# Mutations at the interface of a minibinder and the APOPT family protein CG14806

## The starting design

The starting design was a helical minibinder of 63 residues, modelled with its second and fourth helices against a largely helical surface of the mitochondrial APOPT family protein CG14806 from Calyptratae. The target sequence may represent one domain of that protein.

Target: MFLMRNGTFRSKNLLRLYSIKEAQKVESYNEKPNPELIKQDYIGPPDKDSNIRPYVRCIPDNETPLAQILRLKRIEVETWNQNFWSKHNKRFYEEKEDFMKLHHQAGSTDISADEMSVFYKHFLDKNRKLHALYNLSCVPVFDD

Starting design: MFDKIIEYLKKQDPQTIIRILAMLIMDEKEEFGLSEEEIKQIVESLKDKLSDEVYELIISFFD

Predicted starting complex, target first:
């Protein structure tokens, strides 16, 4: 499979393959390791609230000041993502339960896929600004 | 408290500012102990750090 832009594609693809190869050295854990004692990065099971697998990042020996800044920023962003999706998912399930309660109050015990899709569409429409803001947090904003 | 928060945020890159503001808006101020008016004032103080489009999106959460 081949994604193509003249010249730039080859250079960026090599860097991306190298980065993916380094990330694939991450070990799984069931019990969170102490970040000060590990020699490689670890990944845990999906968090029950966010559904995002958390990383525990090792602290390299002889870390340059630039590498430290990048590592700490990565941890900051990962922590932010965990918190954002934990709170957003909680709101989703609370609203879903409220929707289903109203359906039961109307005398039905079964909810069709078509009825549930009304809820899902409404939830997405209500949260369009929040999702736009999340996307902006993932990419550089343009100076104007 | 405002001055400390605003001073910290002014030193951050725009993406970090957006992430922190999103959490303040989403958390409804429980974790940070800030009122909606206080959060709005923080957002308004950061207008110069944000593009007009980004600022308008963020401020729209406050009516």
């Amino acid at each position: 499979m081949f994604l193509m832009r003249n010249g730039t594609f080859r250079s960026k693809n090599l860097l991306r393959l190298y980065s993916i190869k380094e990330a694939q050295k991450v070990e799984s854990y069931n019990e969170k390791p102490n970040p000060e004692l590990i020699k490689q990065d670890y990944i845990g099971p999906p968090d029950k609230d966010s559904n995002i697998r958390p990383y525990v990042r090792c602290i390299p020996d002889n870390e340059t000041p630039l590498a430290q800044i990048l590592r700490l920023k990565r941890i900051e962003v990962e922590t932010w993502n965990q918190n954002f999706w934990s709170k957003h998912n909680k709101r989703f399930y609370e609203e879903k339960e409220d929707f289903m309660k109203l359906h039961h109050q109307a005398g039905s015990t079964d909810i069709s896929a078509d009825e549930m899709s009304v809820f899902y569409k409404h939830f997405l429409d209500k949260n369009r600004k929040l999702h736009a803001l999340y996307n902006l947090s993932c990419v550089p904003v343009f100076d104007d | 408290m405002f001055d400390k928060i605003i001073e910290y945020l002014k030193k951050q890159d725009p993406q970090t500012i957006i992430r922190i503001l999103a959490m303040l808006i989403m958390d409804e101020k429980e974790e940070f102990g800030l009122s909606e008016e206080e959060i709005k004032q923080i957002v308004e103080s950061l207008k110069d750090k944000l593009s007009d489009e980004v600022y308008e999106l963020i401020i729209s959460f406050f009516d």

All structures and mutational effects described here came from computation, and none was measured in the laboratory. Residues cited with numbers above 63 belong to the target, and all others to the binder.

On helix 2 of the binder, Arg19, Met23 and Met26 together covered a patch around target Trp80 and Phe84. Ile18 and Ala22 met target Leu133, as did Leu57 and Ile58 on helix 4 and Phe61 in the following loop. Polar contacts flanked this hydrophobic center: Asp13 and Thr16 engaged target Lys73, while Asp27 and Glu31 formed salt bridges with target Lys87.

Each mutant was made from, and compared with, the baseline, meaning the best design up to that point.

## Methionine 23 to tyrosine and aspartate 27 to asparagine

This mutant was predicted to bind worse than the starting design, which remained the baseline. On helix 2, Met23 had rested against target Trp80, Asn83, Phe84 and Lys87, and Asp27 had paired with Lys87. The mutant could not be placed reliably on the target. Neutral asparagine cannot form a salt bridge, and a rigid tyrosine may fit less readily than flexible methionine, so either mutation could have contributed.

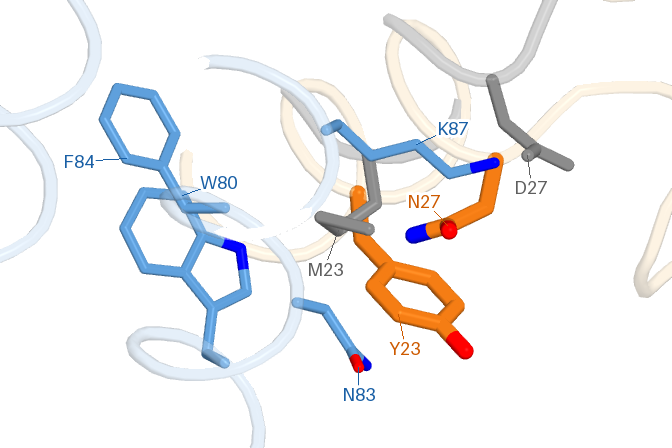
Methionine 23 to tyrosine and aspartate 27 to asparagine, with old side chains in gray, new ones in orange, and target Trp80, Asn83, Phe84 and Lys87 in blue. Here and below, any dashes link polar atoms that lie close in one sampled model; a bond that most other predictions lack is treated as absent in the text.

## Glutamate 28 to valine and valine 54 to threonine

With these two mutations, the design was predicted to bind far better, and it became the baseline. Position 28 on helix 2 had no stable target contact before or after. On helix 4, Val54 had only grazed target Leu136, whereas the similarly sized Thr54 packed against it. Elsewhere, Met26 lost contact with target Leu130. These small shifts did not explain so large a gain, and neither mutation was tested alone.

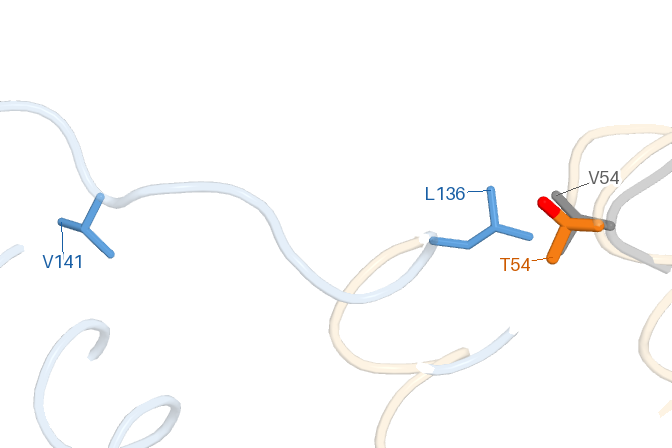
Valine 54 to threonine, with target Leu136 and Val141.

## Aspartate 13 to glutamate, methionine 26 to leucine and glutamate 30 to aspartate

Predicted binding was far worse for this mutant, and it was discarded. Asp13, in a loop, had formed a salt bridge with target Lys73, and Met26 had lain against target Phe84, Lys87, His88 and Arg91. Glu30 had no stable partner. No dependable complex emerged, but branched leucine may have lacked the reach of methionine, or the longer glutamate may have misplaced its charge.

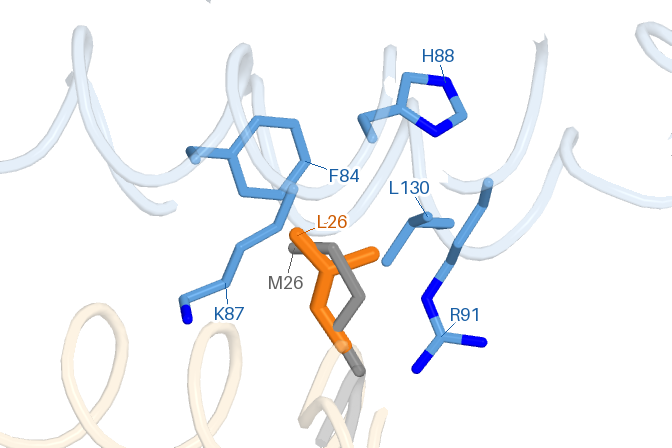
Methionine 26 to leucine, with target Phe84, Lys87, His88, Arg91 and Leu130.

## Isoleucine 59 to methionine and phenylalanine 61 to isoleucine

The double mutant was predicted to bind far worse, leaving the baseline unchanged. Ile59 on helix 4 had made no lasting contact, while the ring of Phe61 had rested on target Lys129, Leu130 and Leu133. The mutant's position on the target was uncertain. A smaller residue at 61 may have left that patch underfilled in this particular background, although an effect of Met59 could not be excluded.

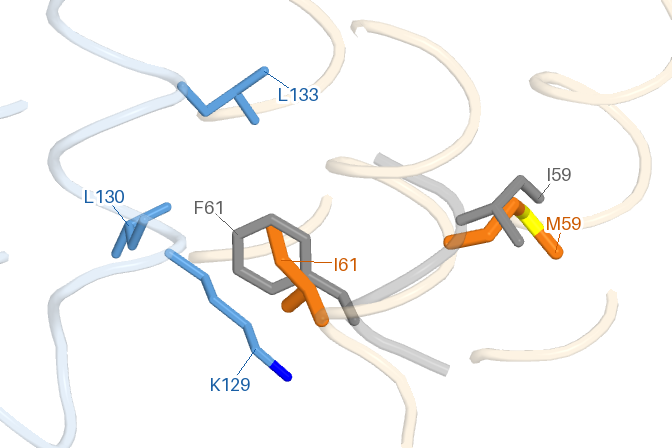
Phenylalanine 61 to isoleucine and isoleucine 59 to methionine, with target Lys129, Leu130 and Leu133.

## Arginine 19 to glutamate and leucine 57 to tyrosine

These mutations made predicted binding much worse and were not kept. Arg19 had packed against target Trp80 and Ser137 and hydrogen bonded to the Ser137 backbone, despite lying near the like charge of target Lys73. Leu57 had fitted against target Lys129, Ala132 and Leu133. The new contacts could not be assigned. Glutamate might attract Lys73, but its shorter reach, or the bulk of tyrosine, plausibly outweighed any benefit.

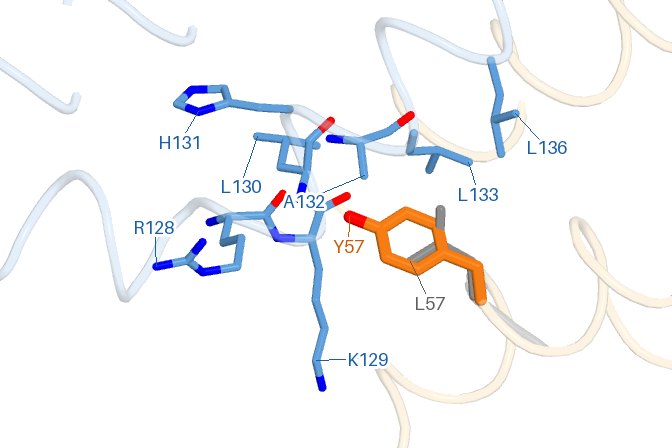
Leucine 57 to tyrosine, overlaid on the earlier design's pose, with target residues including Lys129, Ala132 and Leu133.

## Glutamate 31 to aspartate, leucine 57 to valine and isoleucine 58 to leucine

The triple mutant was predicted to bind far worse and was set aside. Glu31 had reached from a loop to target Lys87, and both Leu57 and Ile58 had packed against target Leu133. No clear binding arrangement was found. Each mutation preserved chemical class while shortening or reshaping a side chain, which suggested that geometry mattered at one or more of these sites.

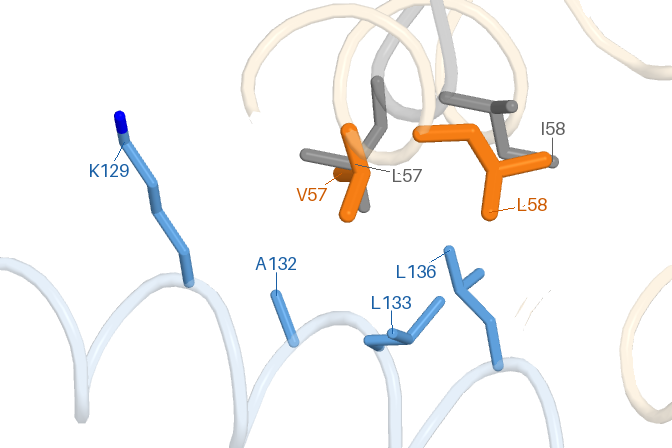
Leucine 57 to valine and isoleucine 58 to leucine, with target Lys129, Ala132, Leu133 and Leu136.

## Glutamine 15 to serine and glutamate 31 to lysine

A large loss in predicted binding followed these mutations, so the baseline stood. Gln15, early in helix 2, had touched target Ser137 and Val139, and Glu31 had paired with target Lys87. The mutant gave no trustworthy placement. Serine offers less packing surface than glutamine, and a lysine at 31 could have turned attraction to Lys87 into repulsion.

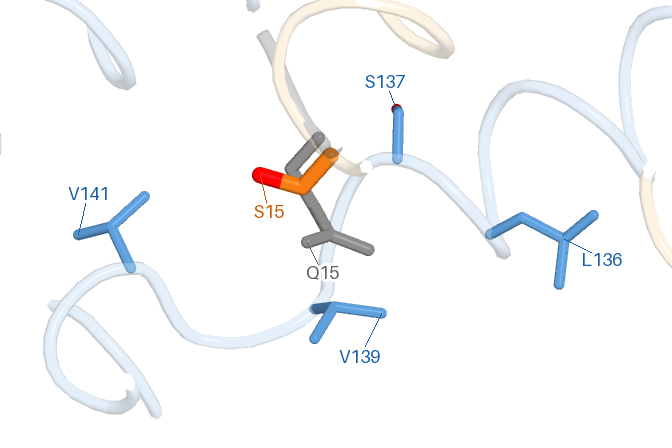
Glutamine 15 to serine, with target Leu136, Ser137, Val139 and Val141.

## Aspartate 3 to asparagine, glutamate 30 to glycine and phenylalanine 61 to isoleucine

This mutant was predicted to bind far worse and was dropped. Of the three original residues, only Phe61 had consistently touched the target, at Lys129, Leu130 and Leu133. The mutant's contacts remained unresolved. Isoleucine again may have covered too little of that patch in this background, and glycine could also have destabilized the end of helix 2.

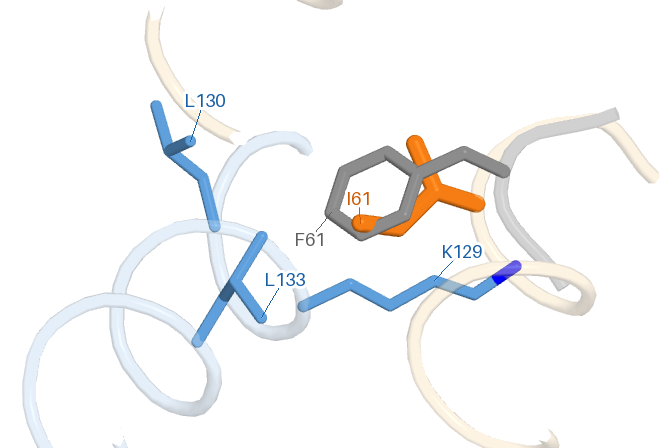
Phenylalanine 61 to isoleucine, overlaid on the earlier design's pose, with target Lys129, Leu130 and Leu133.

## Aspartate 27 to serine and phenylalanine 61 to tryptophan

Relative to the baseline, which was retained, this mutant was predicted to bind far worse. It could not be positioned with confidence. Serine removed the charge through which Asp27 had paired with target Lys87, and tryptophan may have been too large for the place Phe61 occupied against target Lys129, Leu130 and Leu133.

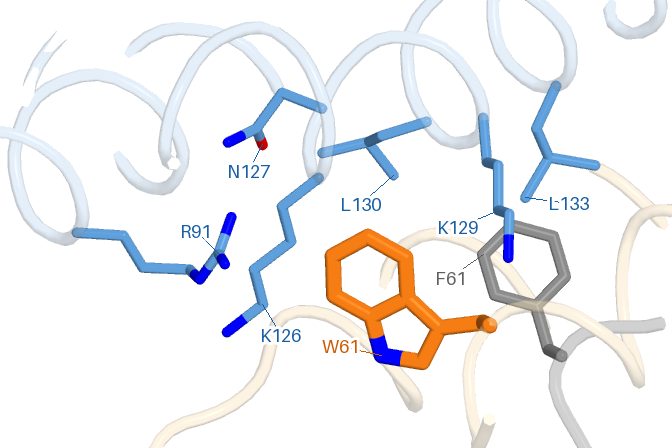
Phenylalanine 61 to tryptophan, with target residues including Lys129, Leu130 and Leu133.

## Isoleucine 20 to alanine and phenylalanine 61 to tryptophan

Binding was predicted to be worse with this pair, and it was not adopted. Position 20 on helix 2 only brushed target Trp80 before and after. Trp61 kept the contact with target Leu130 but lost those with Lys129 and Leu133. Arg19 gained a salt bridge with target Glu76, while Thr16, Ile18 and Leu57 lost contacts with target Lys73, Leu133 and Lys129, respectively. The larger ring, the smaller residue at 20, or both may have shifted how the binder sat.

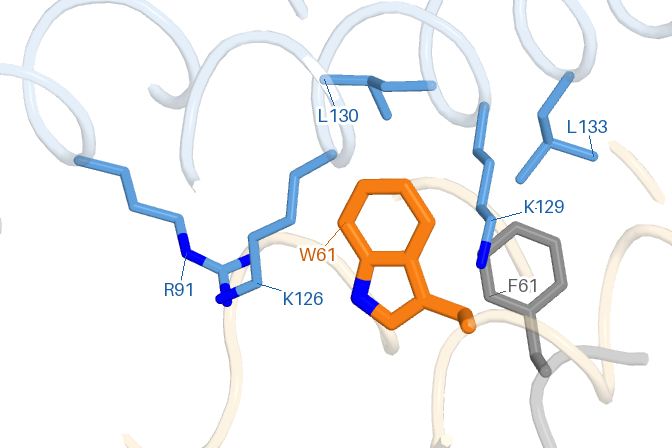
Phenylalanine 61 to tryptophan, with target Arg91, Lys126, Lys129, Leu130 and Leu133.

## Methionine 23 to valine, methionine 26 to tyrosine and glutamate 30 to tyrosine

Together these mutations gave a design predicted to bind far worse, and none was carried forward. The two methionines had spanned the target helix from Trp80 to Arg91, while Glu30 had made no persistent contact. No reliable complex was obtained. Short, branched valine and rigid tyrosine probably followed that surface less well than the flexible methionines.

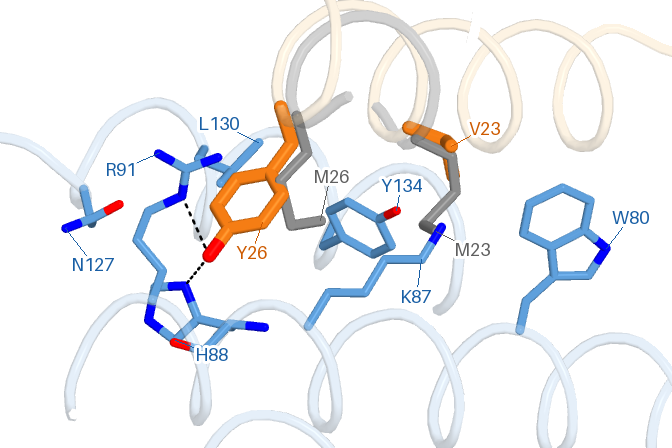
Methionine 26 to tyrosine and methionine 23 to valine, with target residues including Trp80, Lys87, His88 and Arg91.

## Aspartate 3 to asparagine and leucine 24 to alanine

This mutant was predicted to bind far better and became the baseline, retaining Val28 and Thr54. Neither position 3 on helix 1 nor position 24 on helix 2 held a stable target contact, before or after. Glu31 lost its salt bridge with target Lys87, and Thr54 its packing against target Leu136. The contacts therefore did not explain the gain, which may have arisen within the binder's own fold.

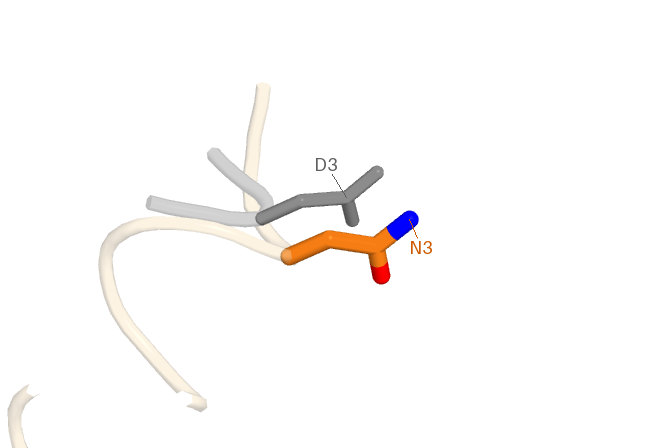
Aspartate 3 to asparagine, with no target residue near enough to be drawn.

## Alanine 22 to leucine and isoleucine 58 to alanine

The resulting design was predicted to bind worse than the new baseline and was not kept. Ala22 had touched only target Leu133, whereas Leu22 also reached Trp80, Phe84, Leu130 and Tyr134. Gln15, Glu31 and Glu53 gained contacts with target Val139, Lys87 and Leu136, respectively. However, both position 58 and Phe61 lost their packing against Leu133, suggesting that the added contacts came with a poorer fit around that residue.

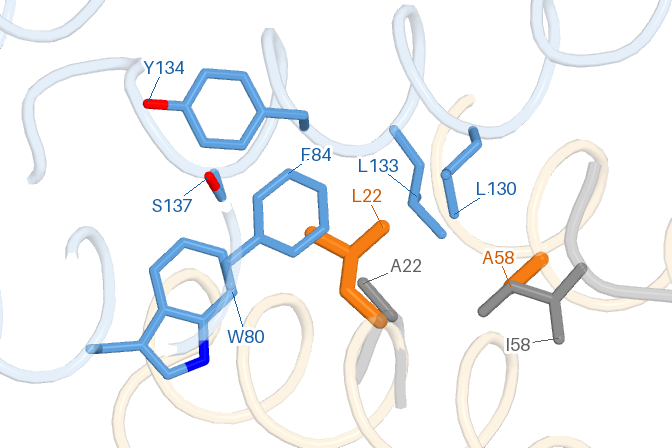
Alanine 22 to leucine and isoleucine 58 to alanine, with target Trp80, Phe84, Leu130, Leu133, Tyr134 and Ser137.

## Glutamate 7 to lysine, proline 14 to lysine and alanine 22 to leucine

Worse binding was predicted for this combination, and the baseline held. Positions 7 and 14 made no lasting target contact in either form. Leu22 again extended from target Leu133 to Trp80, Phe84, Leu130 and Tyr134, but Met26 lost its packing against target Arg91, and Asp27 against target Lys87. Leucine may have been hard to accommodate among unchanged neighbors, although the added positive charge could also have mattered.

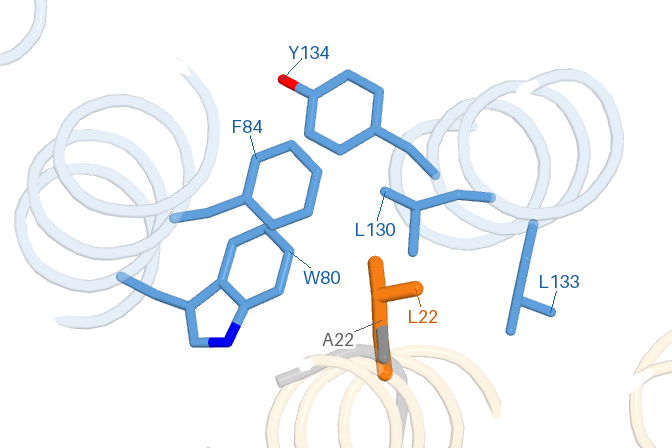
Alanine 22 to leucine, with target Trp80, Phe84, Leu130, Leu133 and Tyr134.

## Arginine 19 to tyrosine and methionine 26 to glutamate

This mutant was predicted to bind much worse and was discarded. Arg19 had lain against target Trp80 and hydrogen bonded to the backbone of target Ser137. Met26 had contacted target Phe84, Lys87, His88, Arg91 and Leu130. The mutant's placement was ambiguous. Tyrosine may not have reproduced the hydrogen bond, and glutamate probably suited Phe84 and Leu130 poorly, despite the basic residues nearby.

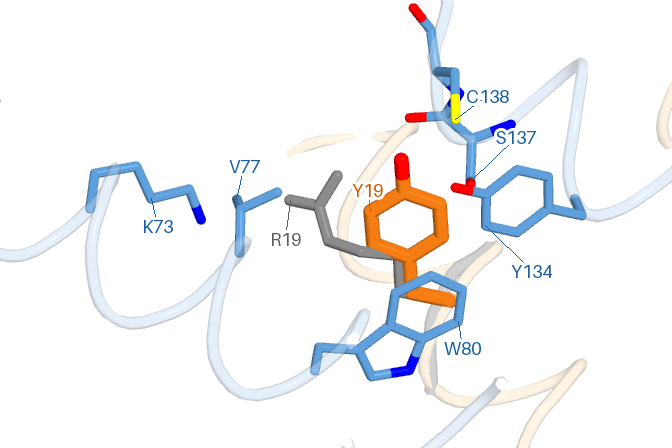
Arginine 19 to tyrosine, overlaid on the earlier design's pose, with target residues including Lys73, Val77, Trp80 and Ser137.

## Alanine 22 to leucine, isoleucine 58 to alanine and phenylalanine 61 to isoleucine

The triple mutant was predicted to bind better and became the baseline. Leu22 added target Trp80, Phe84, Leu130 and Tyr134 to the Leu133 contact of Ala22, and Ala58 stayed against Leu133. Ile61 touched only target Lys129, giving up Leu130 and Leu133. Glu53 gained packing against target Leu136, Ser60 exchanged packing for a hydrogen bond with Lys129, and Asp27 lost its packing against target Lys87 but kept the salt bridge.

Only Ile61 distinguished this mutant from the earlier one carrying Leu22 and Ala58, so it accounted for the reversal. Once Leu22 covered Leu130 and Leu133, a ring at 61 may have become a source of crowding. That would also fit the poor predictions for both mutants that combined Ile61 with the small Ala22.

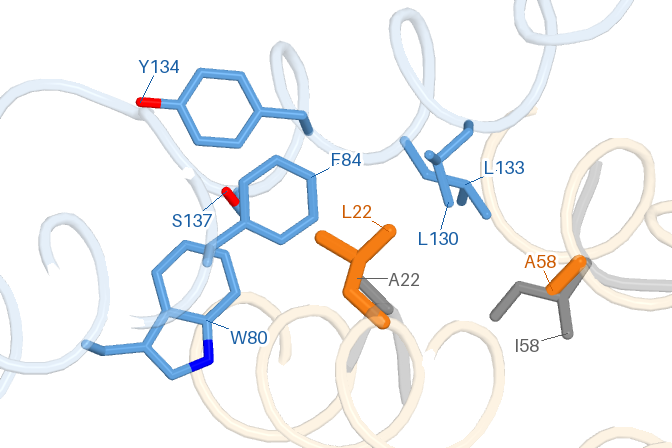
Alanine 22 to leucine and isoleucine 58 to alanine, beside target Trp80, Phe84, Leu130, Leu133, Tyr134 and Ser137.

## Proline 14 to lysine and glutamine 41 to glutamate

With these mutations the design was predicted to bind about as well as the baseline, which was retained. Pro14 had no stable partner, whereas Lys14 packed against target Asp144 and formed a salt bridge with it. Position 41 on helix 3 remained without a steady partner, and Met23 lost contact with target Asn83. A salt bridge to the last residue of the target sequence, likely exposed and mobile, may have added little.

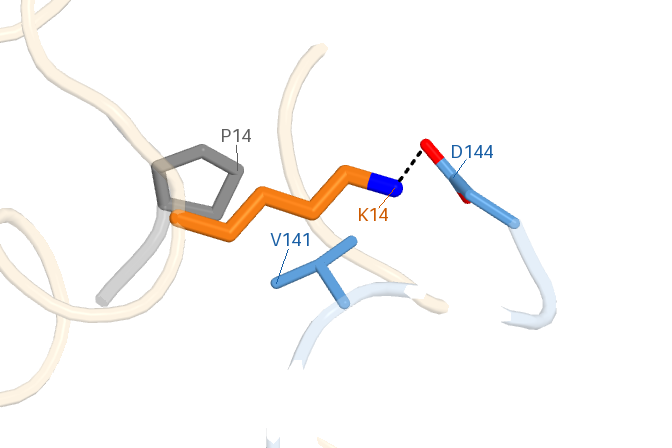
Proline 14 to lysine, with target Val141 and Asp144.

## The final design

The best design overall had this sequence: MFNKIIEYLKKQDPQTIIRILLMAIMDVKEEFGLSEEEIKQIVESLKDKLSDETYELAISIFD

It carried seven mutations: aspartate 3 to asparagine, alanine 22 to leucine, leucine 24 to alanine, glutamate 28 to valine, valine 54 to threonine, isoleucine 58 to alanine and phenylalanine 61 to isoleucine. It was predicted to bind far better than the starting design, and its interface was modelled with confidence.

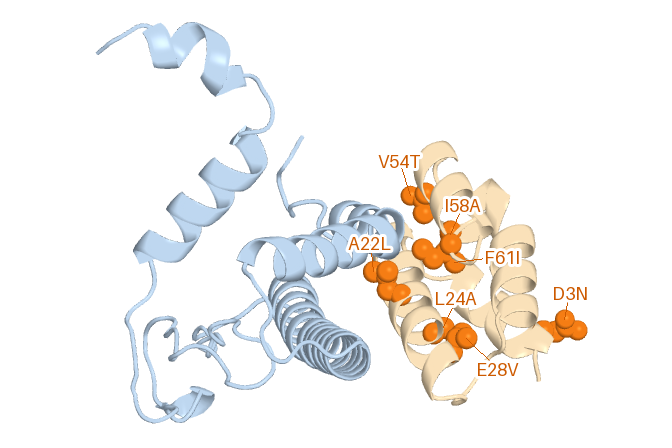
The whole final complex, with the target in pale blue, the binder in pale orange and side chains that differ from the start as orange spheres.

## What the target wants from a binder

The predictions favored a hydrophobic center over target Trp80, Phe84, Leu130 and Leu133, built from aliphatic Ile18, Leu22 and Leu57 and flexible methionines at 23 and 26. Side-chain sizes appeared to be coupled, since leucine at 22 was favored only alongside smaller residues at both 58 and 61.

Around that center, the favored design kept Asp13 and Thr16 facing target Lys73, and an acidic Asp27 facing Lys87. The long Arg19 lay against Trp80 and reached the Ser137 backbone, Lys29 paired with Glu95, and Ser60 hydrogen bonded to Lys129. Positions with little or no target contact also deserved attention, as they supplied the two largest predicted gains.

Because mutations were always combined, the cautions for single positions remain tentative. The predictions disfavored mutants that replaced Arg19, Leu57 or either interface methionine, removed the charge at 27, reversed it at 31, or placed tryptophan at 61. They also argued against resizing positions 22, 58 and 61 independently of one another.